The binder covers a surface of an AsnC family protein from Macrococcus that takes in an exposed strand edge, the helix end and loop leading into it, and a separate helical patch. Structures and binding effects alike are computed, not measured, and may be mistaken.

Target: MLMEHTDLEIIRMLKQDSRLTNKEIGEKVHMSGQAVGNRINHLIERGDVSQITIKKGYEDTQYIGVFLNGSFYSQIESLVMEYDEIEEFQKVSARARYILKSHFDKDGLKEFIQLLSKYSRYTVEVVI

Starting binder, the first baseline: ERVTISFKRGNLIIAGPDGFTRQKLGNHLAIVPVPPDVSPEDVLRLLSRRFDVSPDDIRIDKNGRLILSPSLIKKLREADKKGPVTISKN

Predicted structure:
């Protein structure tokens, strides 16, 4: 379904400042705060807008495979828990021991991978 | 078996035996992924018991994800101000 012009403007505003209230957005787009809120919730529920995309810096998605080097299990788990960008951490029975779904920007990804590499081998698949 | 729900630095974390999911909660409706080894119904029940929510505050979609209302998210933030929010099922 195509987004309307007003929907795109609401999304743009939230990407620039996610702390904007529905009332503040409504003043800009000439809608009540309640109508803005209902519209945003509808867009999120339909999948037209990811709640991750509304937050600045979360437009990128990576799948990181983690291949253990032995006894660093707890250190990897502790590291992964420290990063809000990591949406999903799962033990798997395939080629990798763990799969991470993450939303780092370029600099954040480089920093995370440098830390991860101390404990494991890895692969990185960047979603285009 | 062991399921832990925690709210930390604005993130809802649902942990099962083999992993976790994390969803940062904003001021709007949230769609929260649930680990494959965790029952979404168990998470709904635990949150509902702790926060005394209405049926409109938390639902499960057709893909097994939780849909949280802004009202419930506000309650989570208010509880977090009083101390760490952690809910476990043994």
């Amino acid at each position: 379904m195509l987004m309307e012009h007003t929907d795109l403007e609401i999304i743009r505003m939230l990407k620039q400042d996610s702390r904007l209230t529905n009332k503040e957005i409504g003043e800009k787009v000439h809608m009540s705060g309640q109508a803005v809120g209902n519209r945003i919730n509808h867009l999120i529920e339909r999948g037209d807008v990811s709640q991750i995309t509304i937050k600045k810096g979360y437009e990128d998605t990576q799948y990181i495979g983690v291949f253990l080097n032995g006894s660093f299990y707890s250190q990897i788990e502790s590291l992964v828990m420290e990063y809000d960008e990591i949406e999903e951490f799962q033990k798997v029975s395939a080629r990798a021991r763990y799969i991470l779904k993450s939303h780092f920007d370029k600099d954040g990804l480089k920093e995370f991978i440098q830390l991860l590499s101390k404990y494991s081998r890895y692969t990185v698949e960047v979603v285009i | 078996e062991r399921v832990t729900i925690s709210f930390k630095r604005g993130n809802l974390i649902i942990a099962g035996p083999d992993g976790f999911t994390r969803q940062k909660l904003g001021n709007h409706l949230a769609i929260v992924p649930v680990p494959p080894d965790v029952s979404p119904e168990d998470v709904l029940r635990l949150l509902s018991r702790r926060f005394d929510v209405s049926p409109d505050d938390i639902r499960i979609d057709k893909n097994g994800r939780l849909i949280l209302s802004p009202s419930l998210i506000k309650k989570l933030r208010e509880a977090d101000k009083k101390g760490p929010v952690t809910i476990s099922k043994n």

The binder's third strand pairs with the target's E87 to K91 strand, while a binder loop reaches target I40. All mutations are in the binder.

What happens with R9S+F20Y?

Result: This design scores below the baseline. Loop residue R9 forms a salt bridge with target D84, and F20, on the third strand, rests against target V80, M81 and F89. Serine removes a charge and tyrosine brings a hydroxyl to a greasy patch. The mutant cannot be placed reliably, and either change could be responsible.

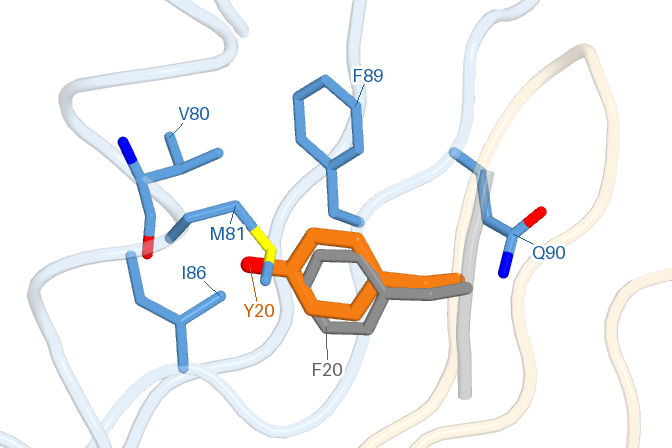
F20Y near target V80, M81 and F89, with the old side chain gray, the new one orange and the target blue. Dashes in these pictures mark polar contacts in a single prediction; a bond that most other predictions lack is treated as absent in the text.

How does D18N+Q23R compare?

Result: The pair is predicted to be helpful and becomes the baseline. Loop residue N18 keeps the backbone hydrogen bond to target K91 and adds one involving target Q90. On the third strand, R23 trades glutamine's hydrogen bond to target Q51 for packing, and gains a salt bridge to target E87. Both changes make the binder more positive, which may suit this acidic edge.

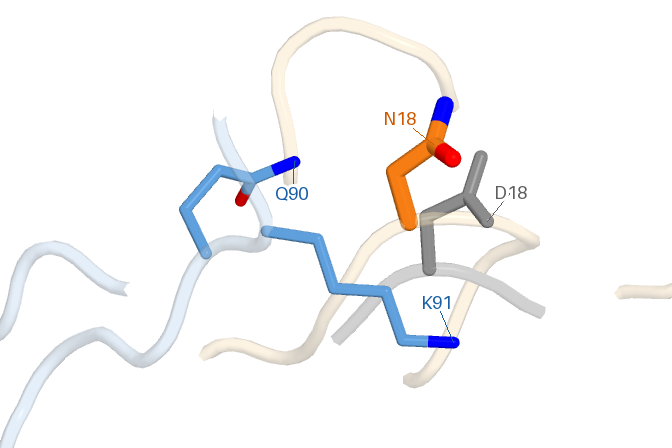
D18N beside target Q90 and K91.

What does R23K+L29F do?

Result: It is predicted to destabilize the complex. Despite keeping the charge, K23 holds neither target Q51 nor E87. In the loop, F29 lies against target I40, N41 and I44 but lacks leucine's backbone hydrogen bond to N41. The binder shifts, perhaps to accommodate the ring.

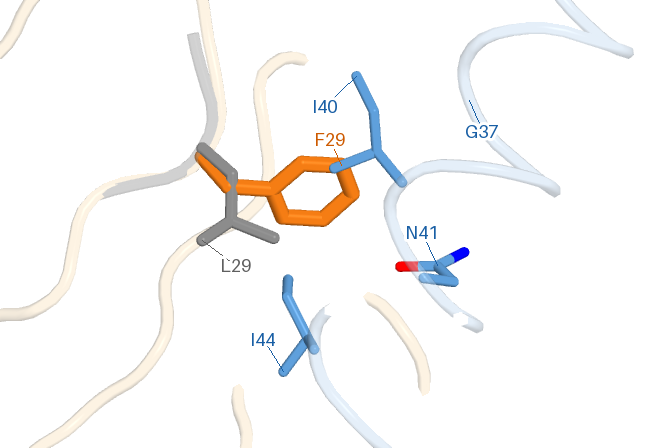
L29F near target I40, N41 and I44, with the old binder overlaid on the new pose.

And R22I+K24H, both on the third strand?

Result: The design scores far below the baseline. R22 hydrogen-bonds to the backbone of target V80, M81, Y83 and I86, and K24 pairs with target D84. Isoleucine's side chain cannot donate hydrogen bonds, and histidine is mostly uncharged, which may explain why no dependable binding mode emerges.

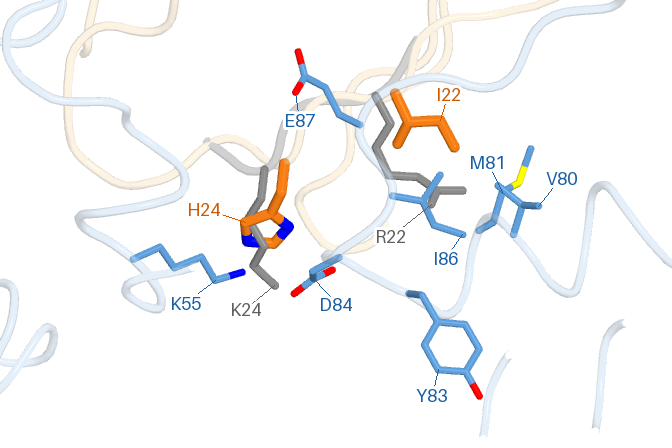
R22I+K24H near target M81, Y83, D84 and I86.

Where does K24P+R59H lead?

Result: These mutations are predicted to be deleterious. P24 gives up the salt bridge to target D84 and only grazes target Y58. On the fifth strand, H59 touches target E45 without arginine's salt bridge. The binder moves, and the lost charges or proline's strain on a strand could account for the decline.

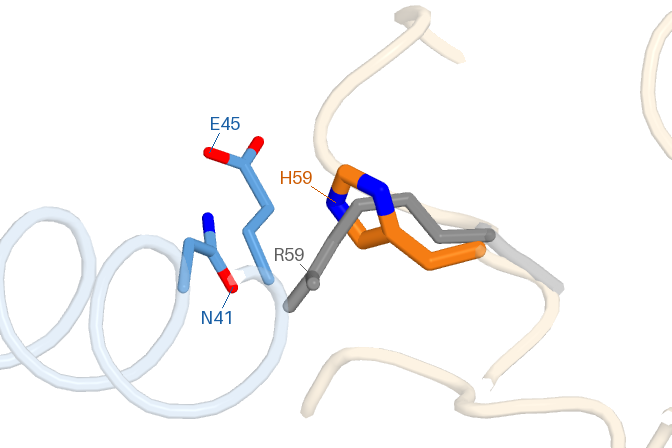
R59H near target N41 and E45, with the old binder overlaid on the new pose.

What about R22K+R23M?

Result: The combination is predicted to be neutral, and the baseline stays. K22 still hydrogen-bonds to the backbone of target V80, Y83 and I86, though not M81, suggesting that another long, positive donor can serve here. M23 keeps the contact with target Q51 but loses the E87 salt bridge, so that bridge appears dispensable in this setting.

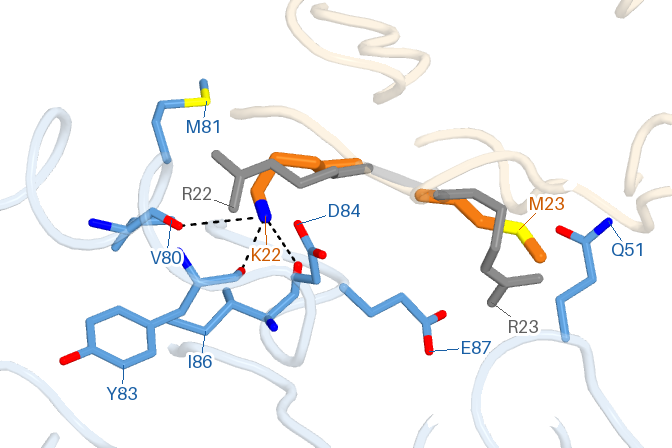
R22K+R23M near target Q51, V80, Y83, I86 and E87.

How does S6I+T21R fare?

Result: It scores above the baseline and replaces it. On the third strand, T21 merely lies against target E88, whereas R21 adds a salt bridge to it and a hydrogen bond to target Q90. Position 6, on the first strand, has no lasting target contact in either form. Arginine is the likelier contributor, although it is not tested alone.

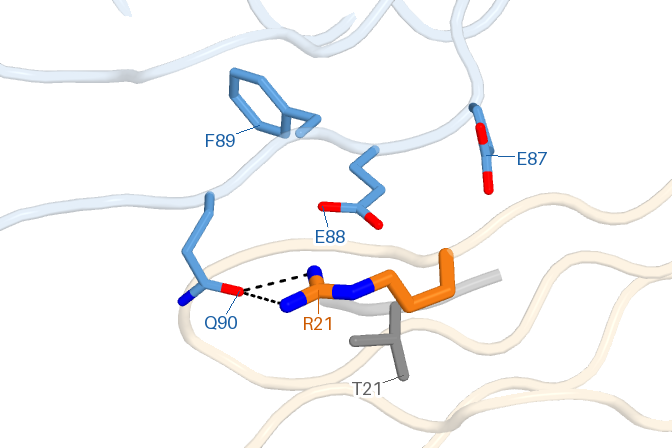
T21R beside target E88 and Q90.

What follows from I13V+I31D?

Result: The predicted effect is beneficial, and both mutations are carried forward. On the second strand, the smaller V13 just brushes target M81, which isoleucine lay against. On the fourth, D31 meets target T53 where isoleucine met target I44. These contacts do not readily explain the gain.

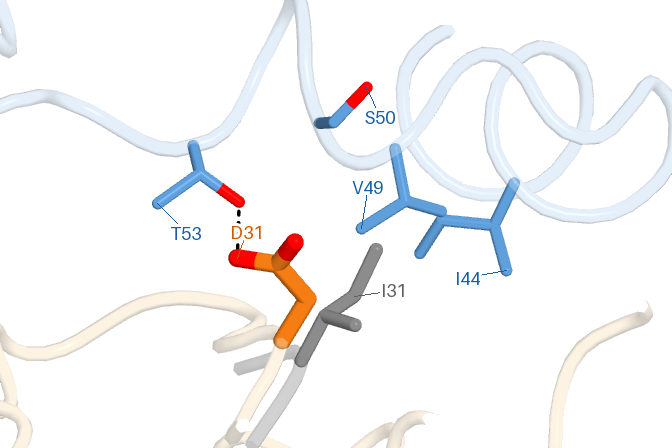
I31D near target I44 and T53.

What is the effect of F20I+R22H?

Result: The pair is predicted to be very harmful. Isoleucine replaces the broad ring covering target V80, M81, I86 and F89. Histidine probably lacks the reach and charge that R22 uses to engage the target backbone and, in this baseline, target D84. The mutant's position is too uncertain to assign contacts.

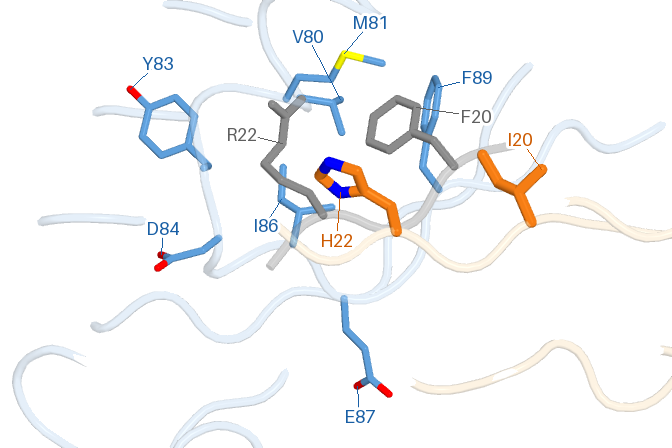
F20I+R22H near target V80, M81, D84, I86 and F89.

How about G19D+F20Y?

Result: This one falls far below the baseline in score, with no trustworthy placement. G19 sits on the pairing strand, lightly touching target F89 and Q90, so aspartate may crowd it or bring unwelcome charge. Tyrosine again puts a hydroxyl near the nonpolar patch, but neither design containing it isolates its effect.

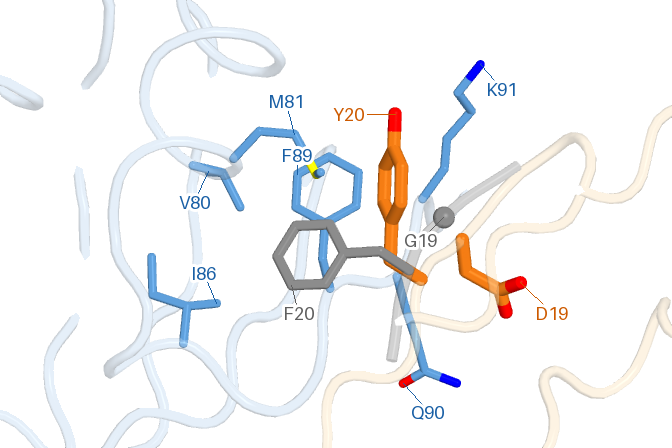
G19D+F20Y near target M81, F89 and Q90.

What does R21E+K62Q bring?

Result: It is predicted to destabilize the complex greatly. E21 loses the salt bridge to target E88 and the hydrogen bond to target Q90, and sets negative charge against negative charge. Loop position 62 makes no steady contact before or after, so the charge reversal is the probable cause.

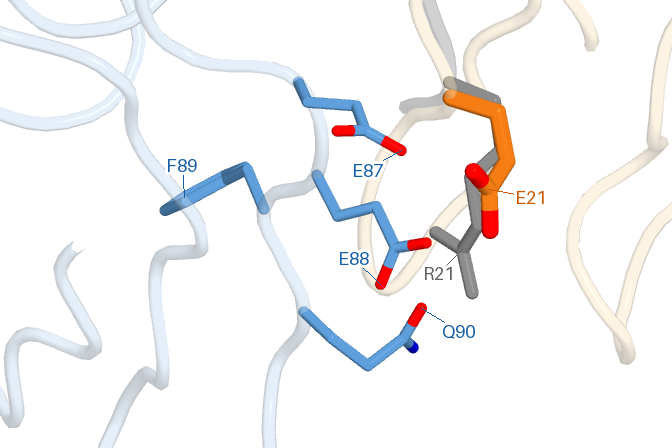
R21E beside target E88 and Q90.

And N11T+V13S, on the second strand?

Result: A strongly deleterious effect is predicted. T11 scarcely reaches target D84, against which asparagine rested, and S13 loses valine's slight touch on target M81. Binder R9 and R22 also lose their salt bridges to D84, suggesting that these modest residues help position their neighbors.

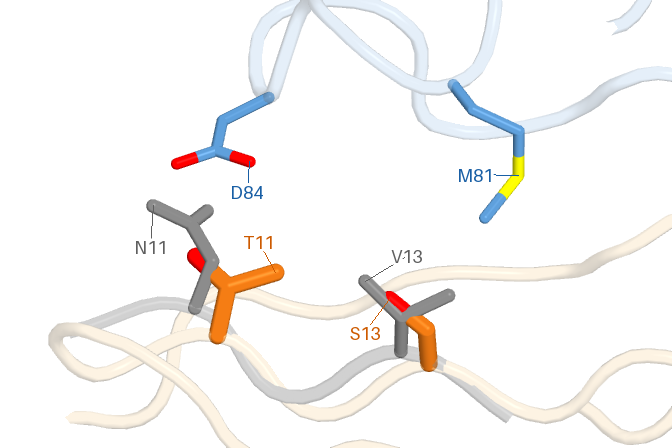
N11T+V13S near target M81 and D84.

What comes of N18E+F20W?

Result: The design scores below the baseline. Yet E18 keeps the contacts with target Q90 and K91, and W20 covers the same nonpolar residues as phenylalanine. Elsewhere, binder R22 loses its salt bridge to target D84 and binder P36 leaves target Q90. Extra bulk or negative charge may be responsible, but the contacts do not settle it.

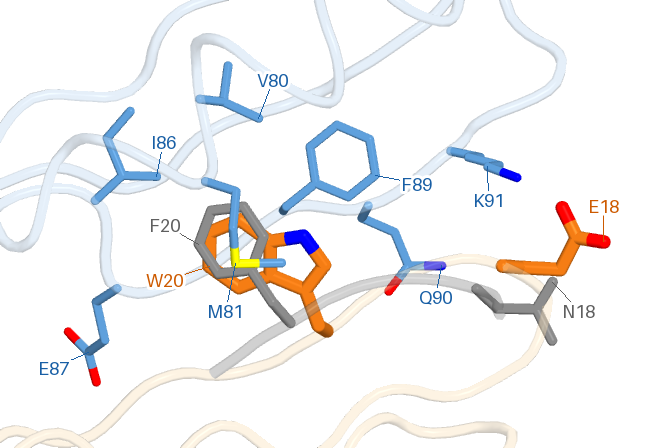
N18E+F20W near target M81, F89, Q90 and K91.

How does H28S+D31K turn out?

Result: It is predicted to be harmful. In this baseline, loop residue H28 nestles against target L14, L20 and T21, hydrogen-bonding to target N22 and the L20 backbone. Serine, probably too short, retains none of this. K31 also loses the contact with target T53, and the binder shifts.

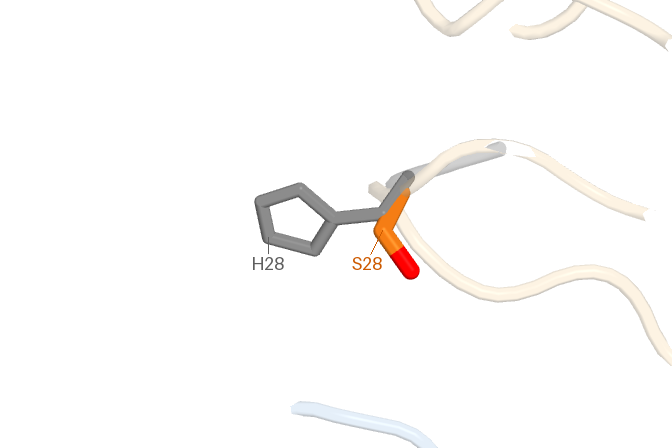
H28S, with the old binder overlaid on the new pose and no target residue near enough to draw.

What happens with R21A+D31V?

Result: It scores far below the baseline. A21 only skims target E87 and E88, without arginine's salt bridge or hydrogen bond. V31 exchanges target T53 for I44, and the binder repositions. The loss fits a role for R21 seen with glutamate, though valine may contribute.

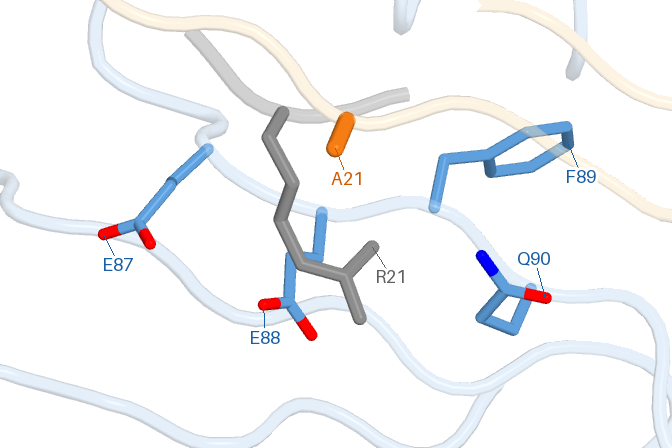
R21A near target E87, E88 and Q90.

What does R22E+P36L do?

Result: The prediction is that it severely destabilizes the complex. Glutamate cannot donate R22's hydrogen bonds to the target backbone and would likely repel target D84. Leucine replaces a rigid loop proline resting on target Q90. No credible arrangement is found, and the two effects cannot be separated.

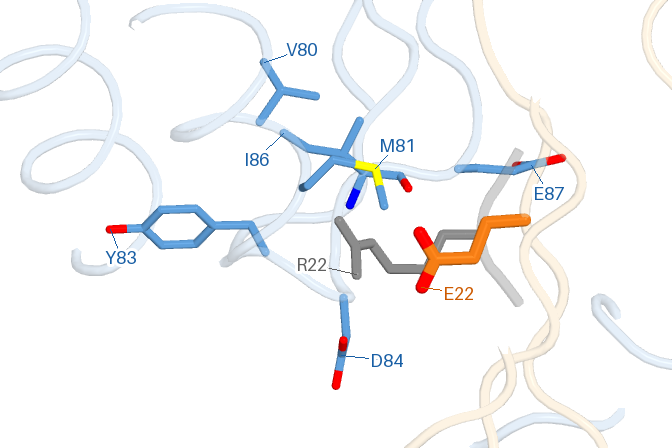
R22E near target M81, Y83, D84 and I86.

The best design combines S6I+I13V+D18N+T21R+Q23R+I31D. It scores far above the start, and its interface is predicted with confidence.

Final binder: ERVTIIFKRGNLVIAGPNGFRRRKLGNHLADVPVPPDVSPEDVLRLLSRRFDVSPDDIRIDKNGRLILSPSLIKKLREADKKGPVTISKN

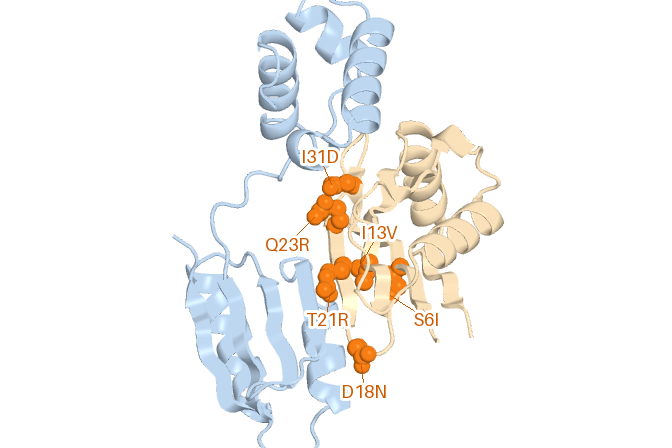
The final complex, with the target pale blue, the binder pale orange and the changed side chains as orange spheres.

What does this target want from a binder? The predictions favor backbone pairing along its E87 to K91 edge through binder positions 18, 20 and 22. They favor phenylalanine at 20 over the target's V80, M81, I86 and F89 patch, arginine at 21 facing target E88 and Q90, and a long, positive donor at 22, arginine or possibly lysine, for the target backbone near Y83. Position 23 seems more tolerant, with arginine reaching target E87.

Around this core, they favor binder R9 and N11 by target D84, neutral N18, H28 by target L20 and N22, L29 against target I40 and I44, and D31 by target T53. Since the mutations come in pairs, the cautions are inferences: avoid acidic residues at binder positions 18, 19, 21 and 22, replacements for F20, and shorter side chains at 21, 22 and 28 that give up their polar contacts.